Our target is a DUF736 domain-containing protein from Sphingomonadaceae, possibly just one domain of it: MIDIGTFEVVDDGFKGRIRTLCLDAEIVVHALRSHDRAISGYDVRLGPDAFGTRIGCGVSRVNGALGPCIELLLDDPSFAAPIRATLYPSLLGGGRHDLFWSKPSGRWKIE

And we start from this 93-residue minibinder: SSAREELRMLVEDTLGVARALIRKAQRDAKNAKQKLRAFQMILDSINKLLKEVEEYPNLKKERAQVLRFRARMRRLIKQTKKEVAEEEARGGN

Computed backbone of the complex, before any changes:
Amino acid sequence: MIDIGTFEVVDDGFKGRIRTLCLDAEIVVHALRSHDRAISGYDVRLGPDAFGTRIGCGVSRVNGALGPCIELLLDDPSFAAPIRATLYPSLLGGGRHDLFWSKPSGRWKIE
Amino acid sequence: SSAREELRMLVEDTLGVARALIRKAQRDAKNAKQKLRAFQMILDSINKLLKEVEEYPNLKKERAQVLRFRARMRRLIKQTKKEVAEEEARGGN
């Protein structure tokens, strides 16, 4: 697992920046609400606001040990493969969340 | 074997996130007290994971993996408590 960004809570979701070798972009994780105001999912968009190009989606999850999180799937024509990453509340507080990218499971292998 | 494999992967993923959270706290905590609080929260999560794994008595390897991680967290917390005491002694003078 690799920390690839830090996000702030905003009115309808999260705003932050993803920084990797080849991806450096401001991102908005915008909450989608049903008619009863419950969050049904998330749109992921290029920032700085929630009206930019959609680059993915998110769903709320509960990890039995780590608690609530948001699983993101990011997909763009410039990506070699979709990026899966998970947003967790920061243990250091301050209303922040951390985005973690997971390596594919298993060992590196020469083909 | 698929249910066992799925739970093994869940343990691996959860411990993977926990390792990343340790690194984040070590890098970004402002002081030892903030770091200690983060490590105690991680330990609490590992204890919850252990309870889930223990509901499946045929997952001995996964249980051992989680127990080893808990032992690591307890040692890290003990070390960090010493750092807190040292920082408080300097700040109290």

Let's look at the site. The target offers a largely hydrophobic surface, with M1, Y88 and F100 alongside the loop residues A65, L66, L91 and L92, and the acidic D3 and D98 at one edge. The binder meets it with helices 1 and 2. Every structure and outcome here comes from a model's prediction, not from an experiment. All mutations are in the binder, and each variant is built on and compared with the best design so far, the baseline.

Consider first L10M, R27K, M41Y and L49Y. Together they neither raise nor lower the predicted affinity. On helix 2, Y41 keeps methionine's contact with target L91 and adds a hydrogen bond to the backbone of L66. But K27 loses arginine's salt bridge to target D3, and other polar contacts come and go, so gains and losses may cancel. The baseline stays.

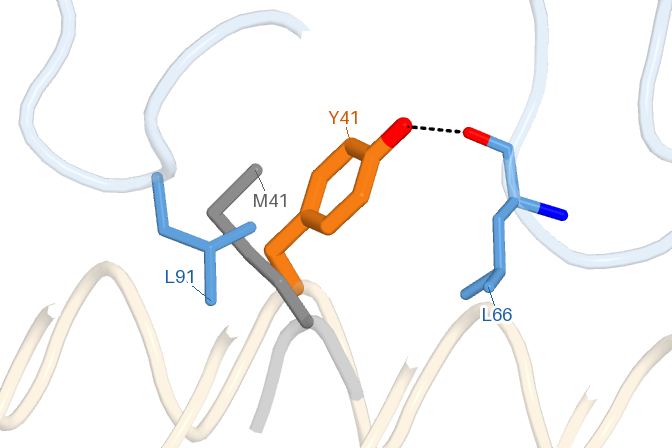
M41Y beside target L66 and L91, with the old side chain in gray, the new one in orange and target residues in blue. Dashes in these pictures mark polar contacts in a single prediction; the description keeps to bonds found in a majority of the models.

Computationally, the binder carrying T14V binds less well than the baseline. This helix 1 threonine rests against target L66 and hydrogen-bonds to N63. Valine has a similar shape and reaches both A65 and L66, but it has no hydroxyl, and the lost bond is the likely cost in this setting.

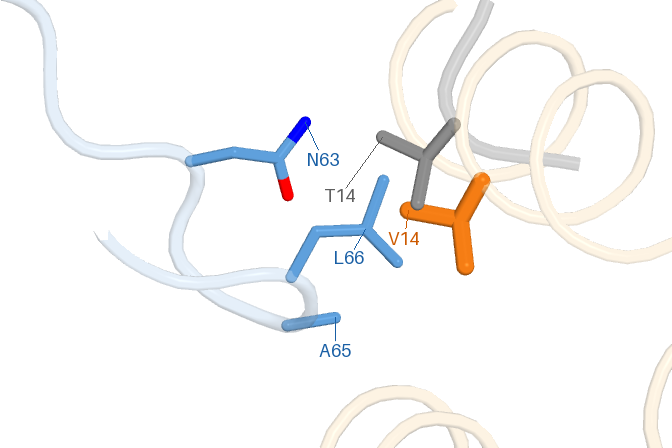
T14V with target N63, A65 and L66.

Next come V17N, A25L, A29I and A38F, and the prediction is much weaker binding. The model cannot place this variant reliably, so we have no new contacts to read. Asparagine may be ill suited to V17's greasy spot among target M1, L66 and Y88, and phenylalanine may crowd target L91, but we can't separate the causes.

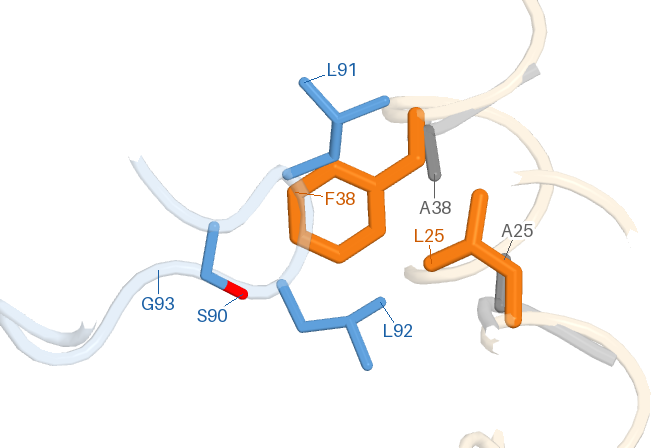
A38F and A25L near target S90, L91, L92 and G93, with the variant laid onto the earlier design's pose.

For R27L, the computed call is no change. Leucine gives up the salt bridge to target D3 and finds no other partner. That bridge from helix 1 seems dispensable, perhaps because binder K24 also pairs with D3.

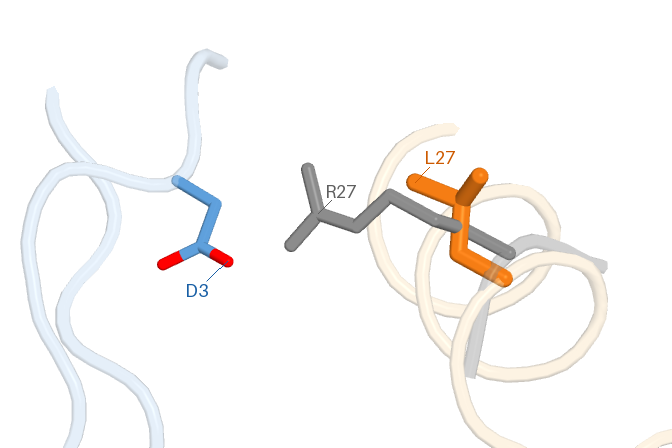
R27L with target D3.

Following L21R, predicted binding is enhanced. Leucine, on helix 1, lies against target L91 and F100. Arginine gives up F100, keeps L91 and hydrogen-bonds to the backbone of P89. Its long stem can plausibly serve as a hydrophobic surface while its tip satisfies a backbone carbonyl. Elsewhere, binder T14 loses its bond to target N63. This variant becomes the baseline.

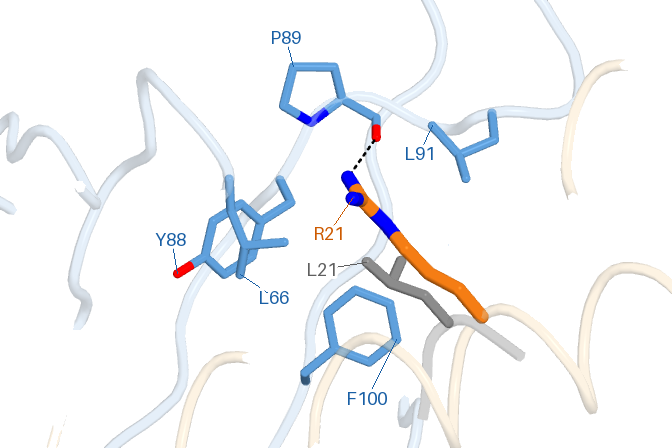
L21R with target L66, Y88, P89, L91 and F100.

Now take L10R, D13V, A38L and K61R, which lower the predicted affinity. R10 settles against target N63, and L38 reaches L92 as well as L91, but V13 only grazes M1, where aspartate made firm contact. Binder Q34 and S45 also lose their hydrogen bonds to the target backbone. The extra bulk at 38 may be nudging helix 2 out of place.

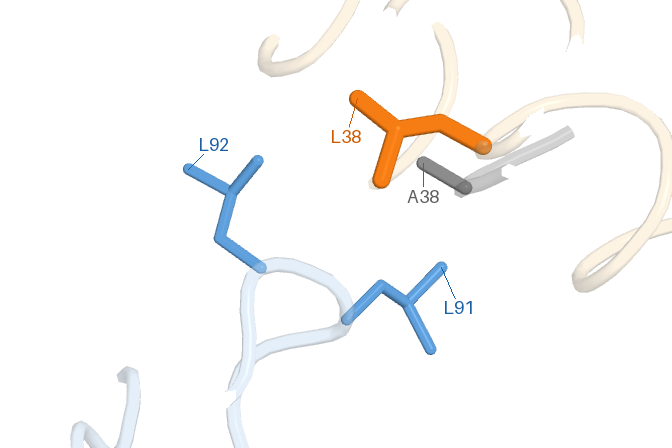
A38L with target L91 and L92.

With L7M, L10N, A20L and E52Q, the modelled binder compares favorably with the baseline. On helix 1, A20 reaches only target F100, whereas leucine spans M1, I2 and F100. M7 is away from the interface, and N10 and Q52 merely brush it. Better filling of that hydrophobic patch is the natural explanation, though position 20 isn't tested alone. We carry all four mutations forward.

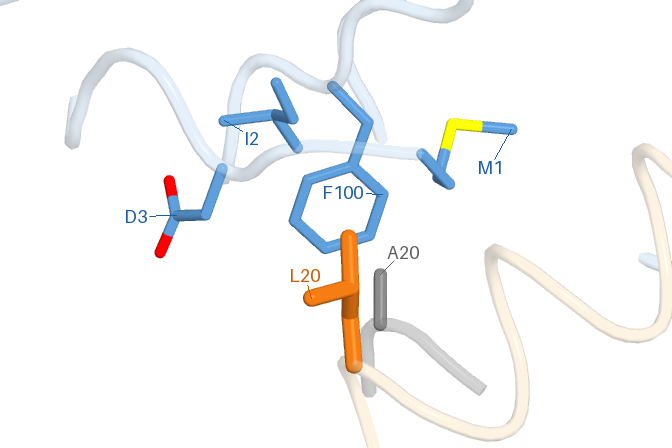
A20L with target M1, I2, D3 and F100.

The expectation for E6D, A25P, D28Y and S45R is a large loss of binding. Y28 gains contact with target L91, but R45 forfeits serine's hydrogen bond to the A65 backbone, and binder K24 loses its salt bridges to target D3 and D98. Proline lacks the amide hydrogen a helix needs, so P25 may distort helix 1 right beside that lysine.

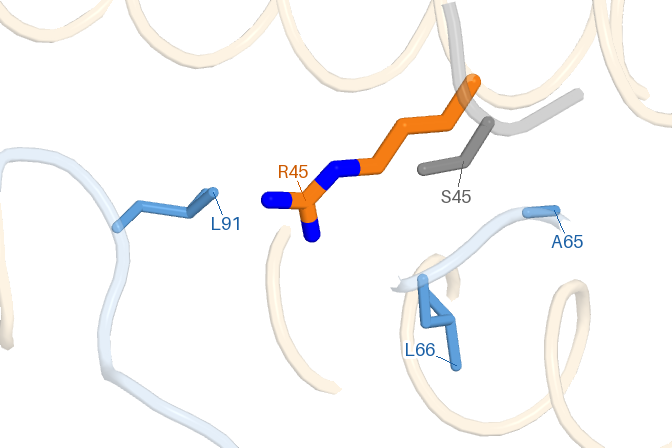
S45R with target A65, L66 and L91.

We meet T14V again, and on this baseline predicted binding is unchanged. Valine again adds target A65 to L66. This time threonine has no bond to N63 to lose, and binder N10 picks one up in the variant. The cost of a mutation apparently depends on what the old residue is doing in that particular design. We keep threonine.

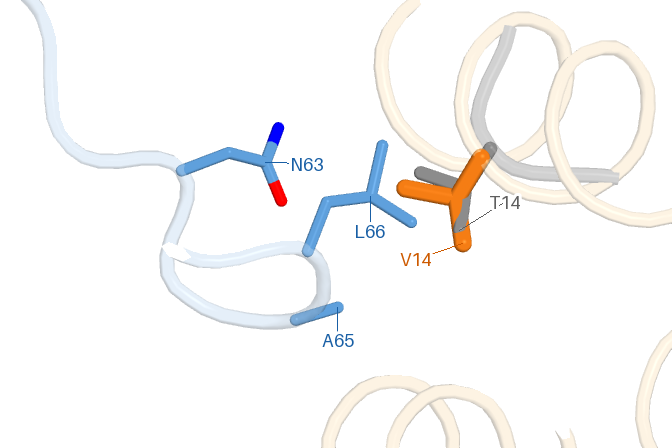
T14V on the updated baseline, with target N63, A65 and L66.

After R21I, computed binding is reduced. Isoleucine contacts target L91 and F100, much as the original leucine did, and cannot hydrogen-bond to P89. Even a new bond from binder Q52 to the target's G64 backbone doesn't compensate. As a single mutation, this supports the idea that arginine's polar tip matters.

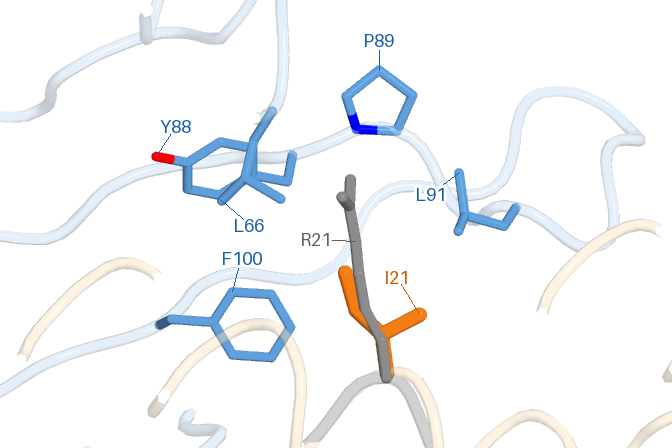
R21I with target L66, Y88, P89, L91 and F100.

Consider L20Q, R21K, A25I and K48M. The predicted affinity falls. Q20 bonds to the backbone of target M1 but loses I2, while K21 lies along Y88 and L91 without bonding to P89. I25 adds contact with target L91 and L92, and M48 keeps A65. Positive charge alone may not be enough at 21, though the change at 20 could also be responsible.

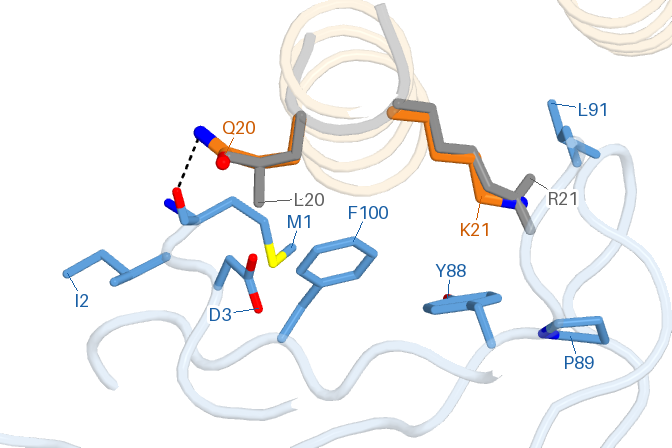
L20Q and R21K with target M1, I2, D3, Y88, P89, L91 and F100.

Computationally, the variant with M9I, D13N, A25P and A38Q binds far less well. I9 loses target R107, N13 trades M1 for a hydrogen bond to Y88, and Q38 stays against L91. Binder Q34 lets go of target L92 altogether. Once more we have a proline in helix 1 and a larger residue at 38, and either could disturb the fit.

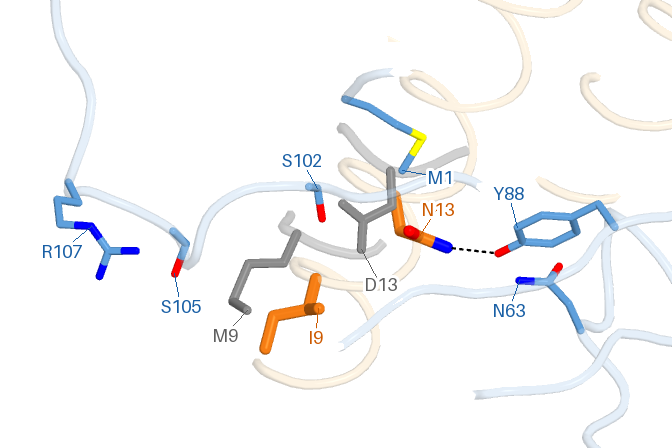
D13N and M9I with target M1, N63, Y88, S102, S105 and R107.

E88K is predicted to leave binding as it is. This position is on binder helix 3, where neither side chain engages the target, so reversing the charge has little to act on.

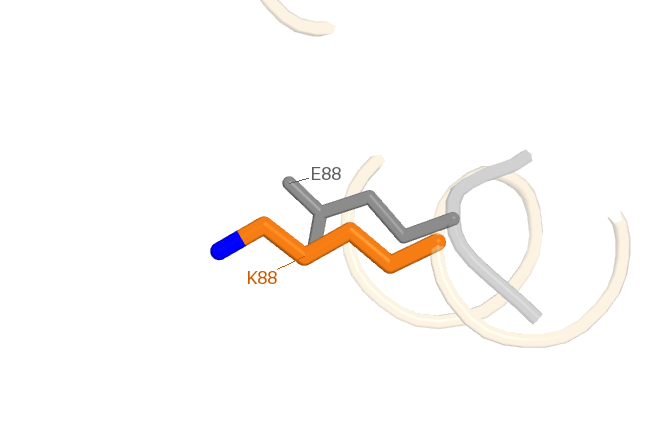
E88K, with no target residue close enough to draw.

For S1M, A3E, E6R and V17I, the model's call is about the same binding. The first three sit off the interface. I17 touches the same target residues as valine, M1, L66, Y88 and F100, so there seems to be room for a slightly larger hydrophobe. A new salt bridge from binder E12 to target R107 brings no evident gain, and the baseline stands.

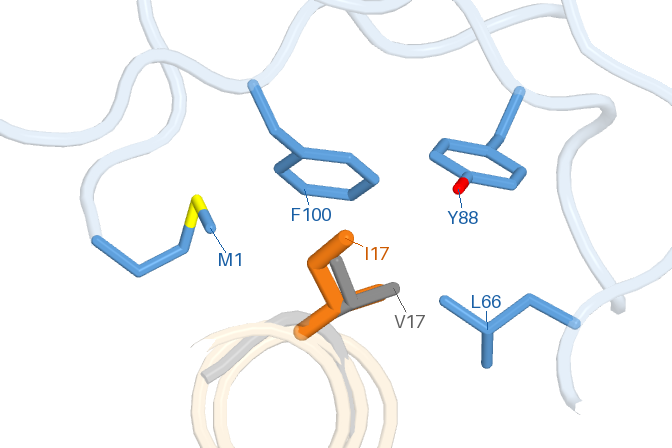
V17I with target M1, L66, Y88 and F100.

Following M9D, predicted binding is unaltered. Methionine, early in helix 1, leans on target R107. You might expect aspartate to pair with that arginine, but the short side chain makes no lasting contact. The methionine's contact appears to contribute little.

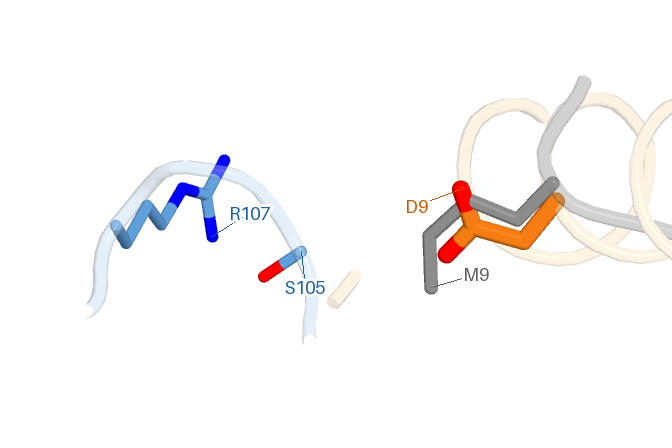
M9D with target S105 and R107.

Take M9W, Q34E, A38L and L49F, and the predicted affinity drops sharply. W9 keeps target R107, and L38 and F49 add contact with L92 and A65, respectively. But E34 lacks glutamine's amide donor and loses the bond to the L92 backbone, while binder S45 loses its bond to A65. Helix 2 may be trading well-placed hydrogen bonds for bulk that fits poorly.

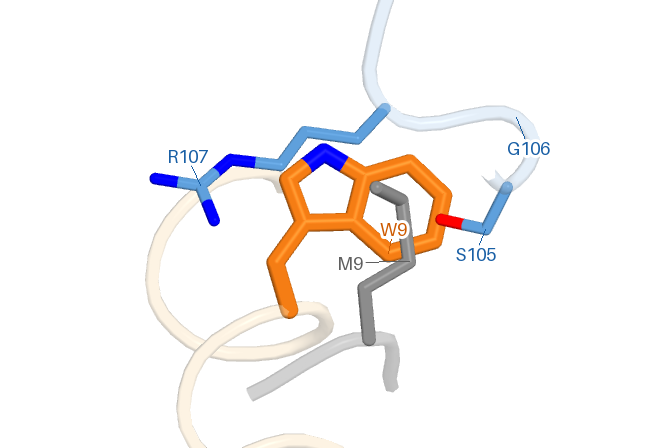
M9W with target S105, G106 and R107.

In the model, the binder carrying M7L, A18L, L20A and Q52E compares unfavorably with the baseline. L18 gains target L66, and positions 7 and 52 change little at the interface, but A20 loses M1 and I2. New hydrogen bonds from binder R23 and K24 don't make up the difference. That fits a preference for leucine at 20, again without isolating it.

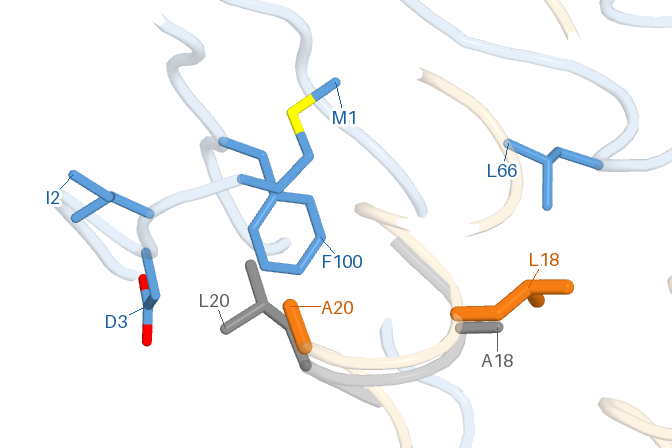
L20A and A18L with target M1, I2, D3, L66 and F100.

Q26R is expected to make no difference to binding. Although it sits on helix 1, neither glutamine nor arginine holds a contact with the target there.

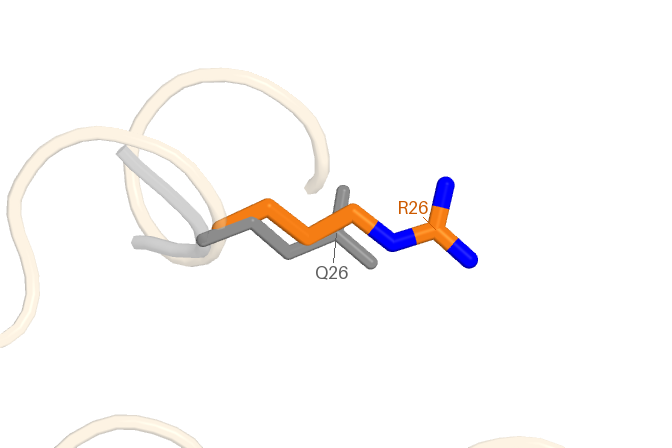
Q26R, with no target residue close enough to draw.

For S1H, V17I, R21W and Q52W, the computed call is weaker binding. H1 is off the interface, and I17 keeps valine's partners. W21 spreads over target L66, Y88, L91 and F100, and W52 covers G64 and A65, yet the bond to P89 is gone. As with isoleucine at 21, hydrophobic contact seems not to replace it, though W52 may share the blame.

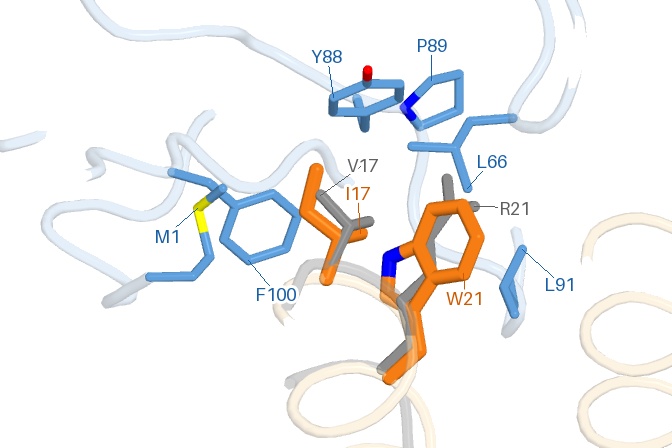
V17I and R21W with target M1, L66, Y88, P89, L91 and F100.

So the best design overall carries L21R together with L7M, L10N, A20L and E52Q. It is predicted to bind far better than the start, and the model is confident of its interface.

Here is its sequence: SSAREEMRMNVEDTLGVARLRIRKAQRDAKNAKQKLRAFQMILDSINKLLKQVEEYPNLKKERAQVLRFRARMRRLIKQTKKEVAEEEARGGN

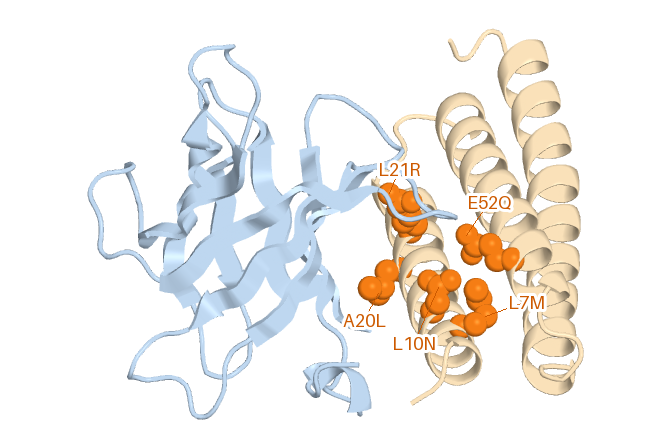
The whole final complex, with the target in pale blue, the binder in pale orange and side chains that differ from the start as orange spheres.

What does this target want from a binder? On helix 1, the predictions favor valine or isoleucine at 17 and leucine at 20, covering the patch formed by target M1, I2, L66, Y88 and F100. The clearest preference is arginine at 21, lying against target L91 and bonding to the P89 backbone. The best design also keeps K24 paired with target D3 and D98. On helix 2, it surrounds target L91 with a small A38 and the hydrophobic M41 and I42, while Q34 and S45 hydrogen-bond to the backbone at L92 and A65.

The predictions argue against a purely hydrophobic residue at 21 and against removing T14's hydroxyl where it bonds to target N63. They also disfavor proline at 25, larger residues at 38, and replacing Q34 or S45, though that evidence comes only from combined mutations. Binder positions 9, 26, 27 and 88 tolerate the single changes tried. Overall, the model favors a snug hydrophobic fit with hydrogen bonds to the target's backbone, and extra bulk alone is no guarantee of a better design.